# Tuning a nanobody against Kurthia YmcA

Target, the cell fate regulator YmcA from Kurthia: MPERFSNEDIKRKAQQIAAQIEQSEEVAFFKRAEAQLNNNKKVQKKIAEIKLLQKQAVNLQHYGKYAAQHEVEAKIDALQQEIDDMPIVDQFKGVHKDVNELLQLVAKTMADHLEK

Starting nanobody (VHH): EVQLVESGGGLVKPGGSLRLSCAASGFTFSIYLMAWFRQAPGKEREFVSAIDDDGLAAYADSVKGRFTISRDNAKNSLYLQMNSLRAEDTAVYYCAAVFFGSLRQDRASFYLYWGQGTLVTVSS

Modelled complex:
């Protein structure tokens, strides 16, 4: 005779499967997006410029050139904003959240359907 | 799964030293900006130090000269050497990570990944 499972057992198993999929898919998405962004020449160029400006800001602070230091720091902040506003960077920062939300919706939909 | 796991916290007398560690997994550690934050009871989480993927570091004024951040990319590990500890250094210390950050990123909301924290108590 085939084994019978309660609705509670089926719901629990569906949630376990969804959680395993979520963890695997999130890591895979992050690794793929990570590699794409690390190879993005526009992003890497802006990061390199930020690093150069940061060294200049440290030097200006060391010599007490605080007004010039603040000007350089404003350039750093502007470049950081340019990076954060790039669609590919914004997508990377949202990938984990969006994938997690989608997988949780799938798990909830499966669980609700089984409960009838 | 992305994990950041802090260790090395404990009880130490003022003037003492402590070394914190953070073990990382689930992301490409070597390309991330890594940071330490701390949260004292009743206070908001505050920036302590950050280190970029090239090893350039920044420090909060309150810890500059006493704390040293470092990283070992081969071991996927972040460290904080804390010397000349004071009572005001008492806090839960957190490891944090972000991709595409500058060393000016001193707000917690910028960081994507967080550890669970390790408690440091500086008391007579």

The site is helical. The binder's CDR1 meets target Glu34 and Asn38, while CDR2 faces target Lys51. CDR3 covers a hydrophobic patch around target Leu37, Ile47 and Phe92, then reaches Gln80 and the acidic pair Glu73 and Asp77. Numbering is sequential along each chain, with no antibody scheme.

All structures and binding outcomes here are predictions, with no measurements behind them.

## The polar rim and the CDR3 anchors

Versus the starting design, Ile31 to Thr with Asp52 to Glu is predicted to bind worse. Ile31 originally rests against target Asn38, while Asp52 has no steady partner. The variant cannot be placed reliably, so its contacts offer no explanation.

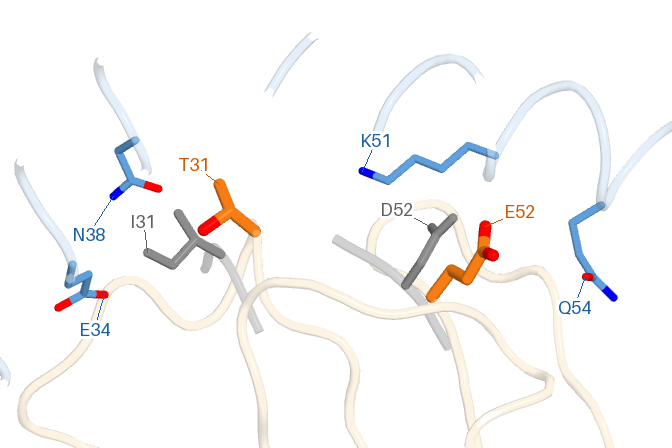
Ile31 to Thr and Asp52 to Glu near target Glu34, Asn38, Lys51 and Gln54, with old side chains gray, new ones orange and target residues blue. Each close-up shows one of several predicted models, with close polar atoms joined by dashes; some don't hold up in repeat predictions, and the text doesn't count them.

Carrying Phe27 to Glu and Asp53 to Ile, the modelled complex appears far less stable than the starting one. No dependable pose emerges. Isoleucine cannot keep Asp53's salt bridge to target Lys51, and Glu27 would put an acid near target Glu34, so either could hurt.

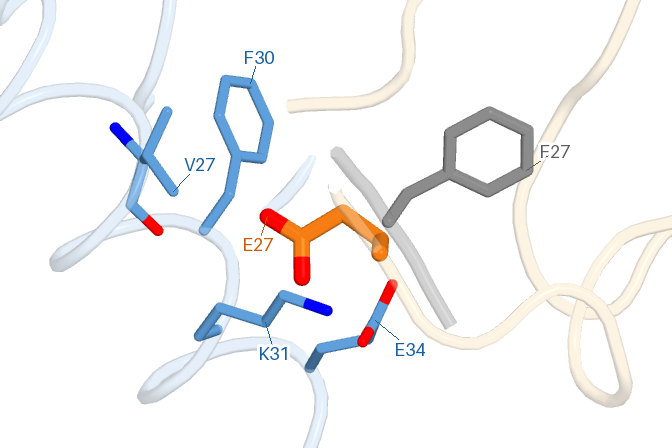
Phe27 to Glu, overlaid on the earlier pose, near target Phe30 and Glu34.

Gly26 to Tyr, Phe99 to Pro, Phe100 to Asp and Arg104 to Phe: a large predicted impairment, with no convincing placement. Both phenylalanines covering the target's hydrophobic patch disappear, as does the arginine pairing with its Glu73 and Asp77. Blame cannot be apportioned, and the starting design remains the current lead.

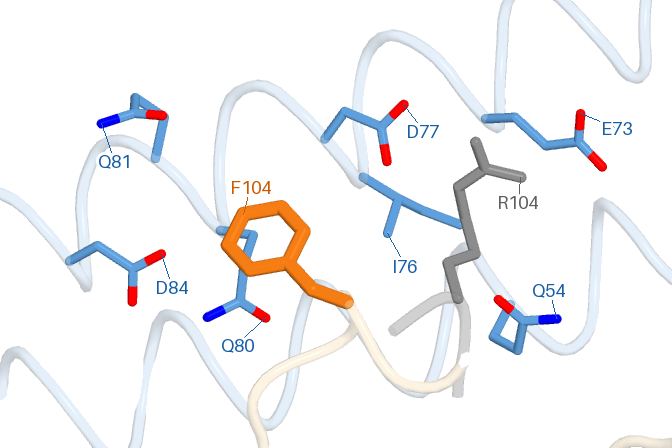
Arg104 to Phe, overlaid on the earlier pose, near target Glu73, Ile76 and Asp77.

## The target's lysines and hydrophobic patch

Versus the current lead, Asp54 to Glu with Val98 to Asn is predicted to bind better. Asp54 forms a salt bridge with target Lys51 alone, whereas Glu54, one methylene longer, also reaches Lys55. That plausibly explains the gain, though Asn98 could help without touching the target. Both mutations carry forward.

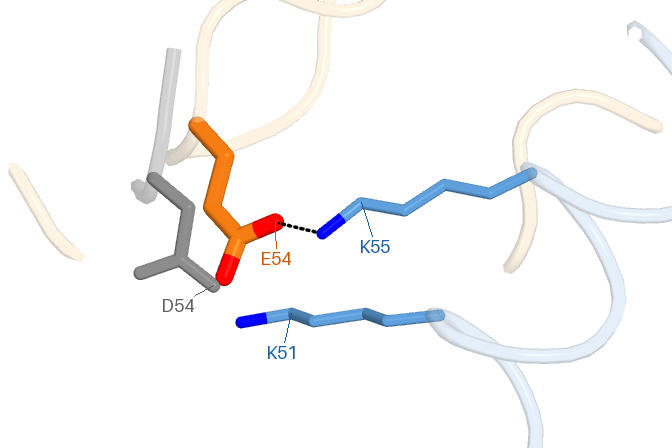
Asp54 to Glu beside target Lys51 and Lys55.

With Phe100 to Leu and Tyr111 to Phe, the modelled complex appears less stable than the current lead. Phe100 lies against target Ile47, Ile50 and Ile83, but the smaller leucine keeps only Ile47. Binder position 111 stays out of contact. Binder Leu56 and Asp61 find partners, yet Glu54 loses its bridge to target Lys55.

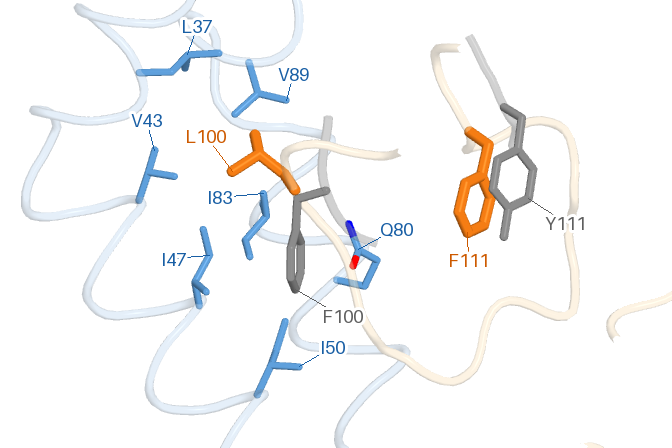
Phe100 to Leu and Tyr111 to Phe, with target Ile47, Ile50 and Ile83.

Ile31 to Thr and Asp52 to Glu, now alongside Glu54 and Asn98: a predicted improvement, and both are kept. The contacts explain little. Thr31 gives up packing against target Glu34 and Asn38, and Glu52 only grazes target Lys51 and Gln54, although binder Phe110 now meets target Gln80. This same pair hurt the starting design, so background matters.

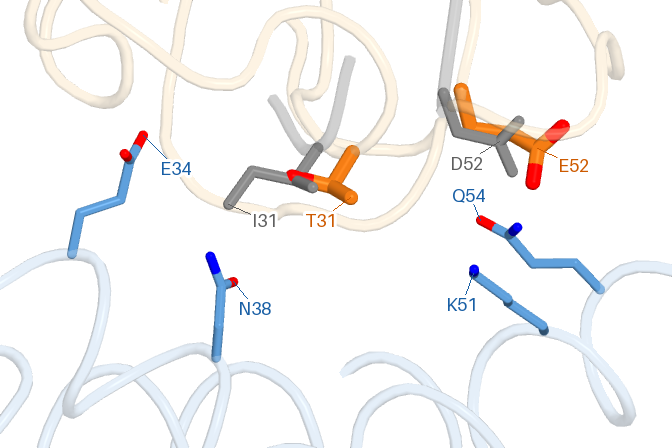
Ile31 to Thr and Asp52 to Glu near target Glu34, Asn38, Lys51 and Gln54.

Against the current lead, Phe100 to Leu with Ala108 to Glu is predicted to bind far worse. Leucine keeps target Ile83 and gains Val89 but leaves Ile47 and Ile50, while Glu108 finds no partner. Binder Thr28 also loses its hydrogen bonds to target Glu34, suggesting that the disturbance spreads to CDR1.

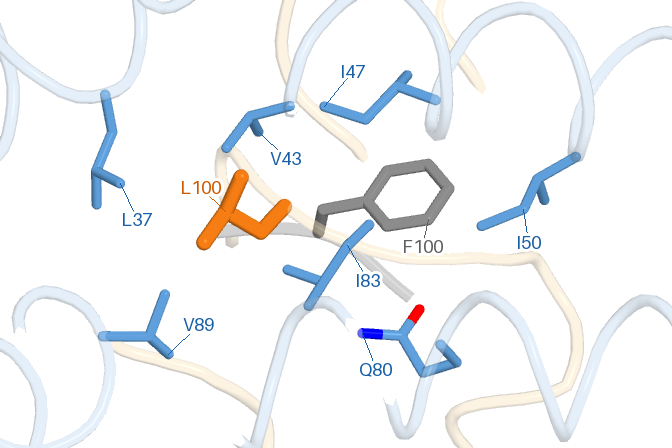
Phe100 to Leu among target Ile47, Ile50, Ile83 and Val89.

## Around target Phe30, Gln54 and Gln80

Carrying Phe27 to Arg, Tyr32 to Lys, Glu52 to Ser and Arg104 to Tyr, the computed complex appears far less stable than the current lead. Its pose is uncertain. The mutations remove a ring lying on target Phe30, the tyrosine bonded to target Glu34 and the charge facing target Glu73 and Asp77, any of which could matter.

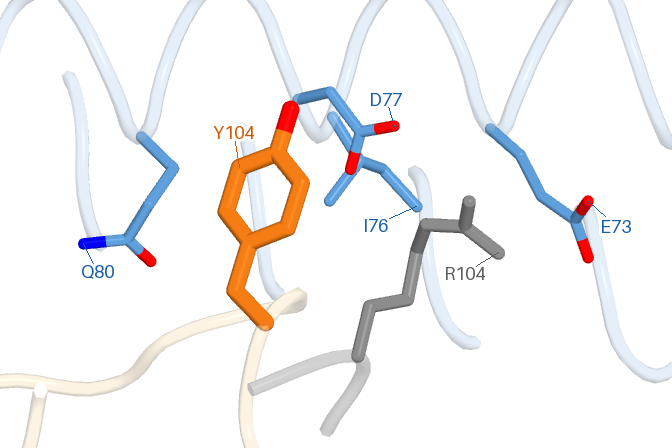
Arg104 to Tyr, overlaid on the earlier pose, near target Glu73 and Asp77.

Phe27 to Ser with Glu52 to Asp: a predicted impairment. Asp52 gains a hydrogen bond to target Gln54, but little Ser27 loses contact with target Phe30. The pose shifts and binder Thr28 loses its bonds to target Glu34, which may outweigh the new bond.

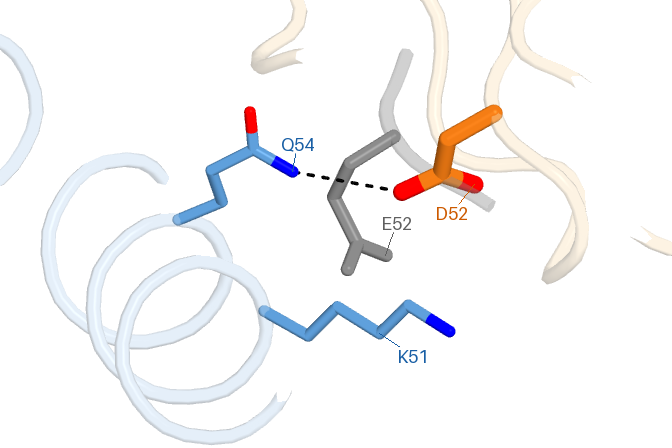
Glu52 to Asp beside target Lys51 and Gln54.

Versus the current lead, Gly101 to Asn with Ser102 to Gly is expected to bind far worse. No reliable pose is found. In the lead, Ser102 makes a backbone hydrogen bond with target Gln80. Glycine permits unusual backbone angles, so moving it may reshape this turn.

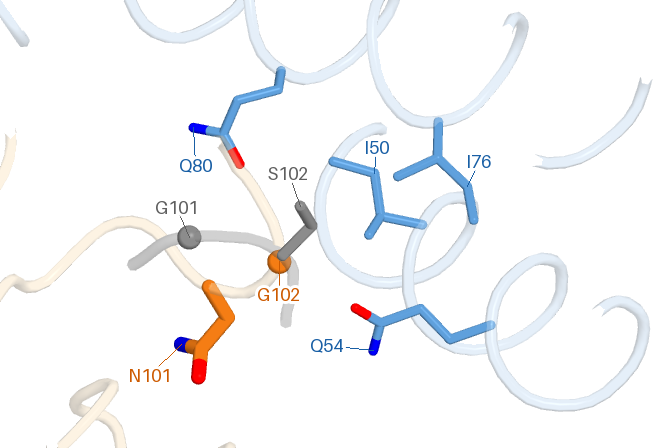
Gly101 to Asn and Ser102 to Gly, overlaid on the earlier pose, near target Ile76 and Gln80.

## CDR3 and the charged flanks

With Phe100 to Leu, Asp106 to Ile, Arg107 to Lys and Ala108 to Glu, the modelled complex appears more stable than the current lead, and all four carry forward. Leu100 now nestles among target Leu37, Val43, Ile47 and Val89, with backbone hydrogen bonds to Gln80 and Lys93. Binder Thr31 gains a hydrogen bond to target Asn38, and binder Leu56 reaches target Val58.

Binder residues 106 to 108 have no steady target contact. Yet Leu100 and Glu108 alone fared far worse on the same background, so Ile106, Lys107 or both make the difference, perhaps by changing how the loop seats the leucine.

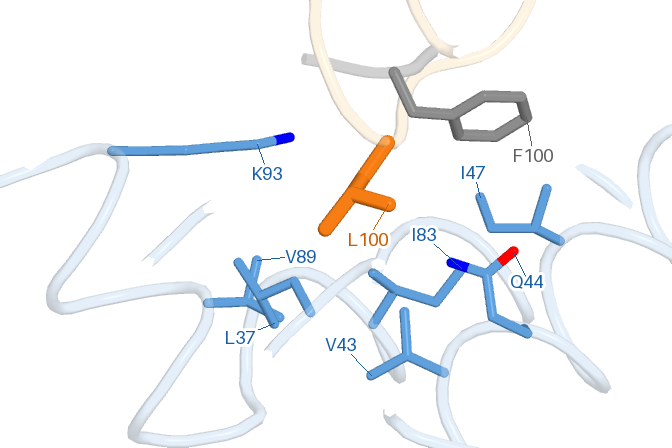
Phe100 to Leu among target Leu37, Val43, Ile47, Val89 and Lys93.

Glu52 to Asp, Glu54 to Asp, Ile106 to Arg and Lys107 to Arg: a large predicted impairment, without a trustworthy pose. Shortening Glu54 may cost its reach to target Lys55, and changing binder positions 106 and 107 may undo their indirect benefit.

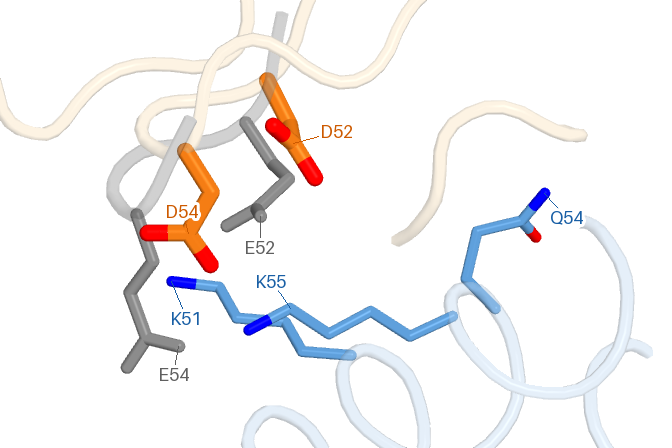
Glu52 to Asp and Glu54 to Asp near target Lys51, Gln54 and Lys55.

Compared with the current lead, Thr31 to Leu with Arg104 to Leu is predicted to bind far worse. Leu104 still touches target Glu73 and Ile76 but cannot form salt bridges. Leu31 trades a hydrogen bond with target Asn38 for packing against Glu34, which loses bonds to binder Thr28 and Tyr32. Nonpolar contact seems a poor substitute at these polar sites.

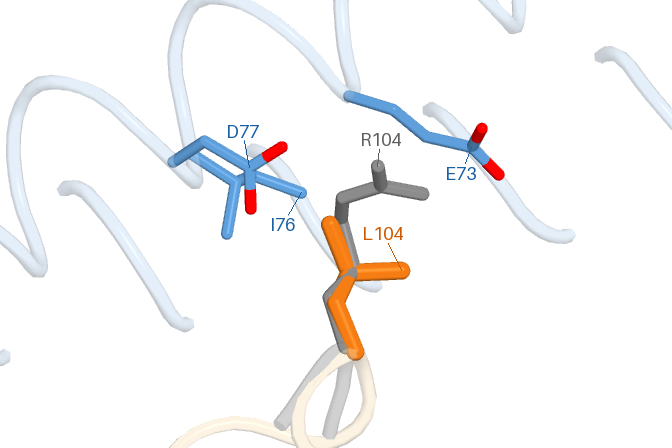
Arg104 to Leu beside target Glu73, Ile76 and Asp77.

## The CDR3 turn and base

Carrying Leu103 to Ile and Leu112 to Val, the modelled complex appears far less stable than the current lead. Ile103 loses the backbone hydrogen bond with target Gln54 and hardly reaches it. Val112 keeps target Phe92 and gains Phe30 but loses His96, and CDR1 hydrogen bonds break too. Both replacements branch at the beta carbon, which may strain the loop despite looking conservative.

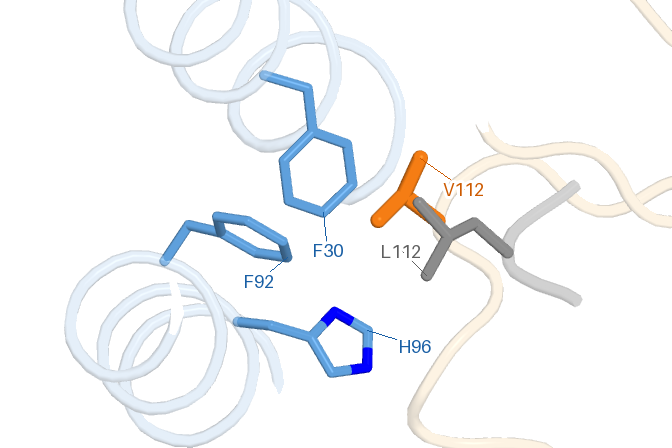
Leu112 to Val near target Phe30, Phe92 and His96.

Gly101 to His with Gln105 to Lys: a large predicted impairment, leaving the placement unresolved. In the lead, Gly101 brushes target Ile47 and Gln80, and Gln105 rests on that same glutamine. Histidine may crowd or distort the turn, though its effect is not isolated.

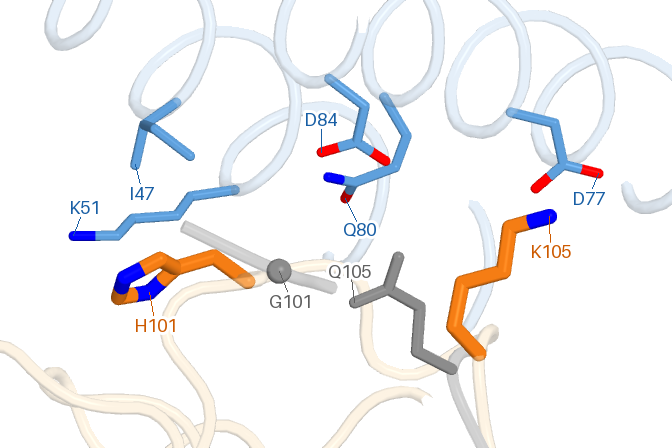
Gly101 to His and Gln105 to Lys, overlaid on the earlier pose, near target Ile47 and Gln80.

Versus the current lead, Glu52 to Asn, Gln105 to Gly, Ser109 to Arg and Leu112 to Ala together are predicted to bind far worse. There is no firm pose to inspect. Trimming Gln105 and Leu112 probably sacrifices packing against target Gln80, Phe92 and His96.

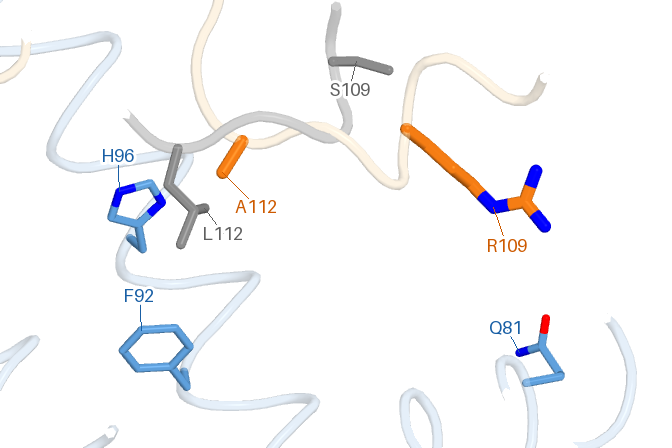
Leu112 to Ala and Ser109 to Arg, with target Gln81, Phe92 and His96.

## The whole interface

The best design carries Thr31, Glu52, Glu54, Asn98, Leu100, Ile106, Lys107 and Glu108. It is predicted to bind far better than the start, with a confidently modelled interface.

Its sequence: EVQLVESGGGLVKPGGSLRLSCAASGFTFSTYLMAWFRQAPGKEREFVSAIEDEGLAAYADSVKGRFTISRDNAKNSLYLQMNSLRAEDTAVYYCAANFLGSLRQIKESFYLYWGQGTLVTVSS

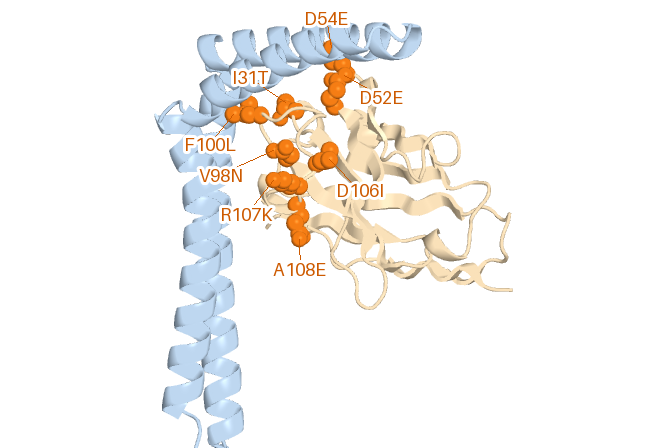
The final complex, with the target pale blue, the binder pale orange and side chains that differ from the start as orange spheres.

The predictions favor a hydrophobic center with matched charges on either side. Binder Phe99 and Leu100 cover the patch around target Leu37, although leucine wins only in the company of Ile106 and Lys107. Binder Asp53 and the longer Glu54 supply acids for target Lys51 and Lys55, while binder Arg104 supplies positive charge for target Glu73 and Asp77.

Around that center, they favor hydroxyl side chains at binder positions 28, 31 and 32 for target Glu34 and Asn38, and leucines at 103 and 112 for target Gln54, Phe92 and His96. Every variant combines mutations, so these individual preferences are inferences. On that basis, avoid removing the salt bridges, putting charge into the hydrophobic patch, swapping those leucines for beta-branched residues, or disturbing the binder's Gly101 and Ser102 turn beside target Gln80.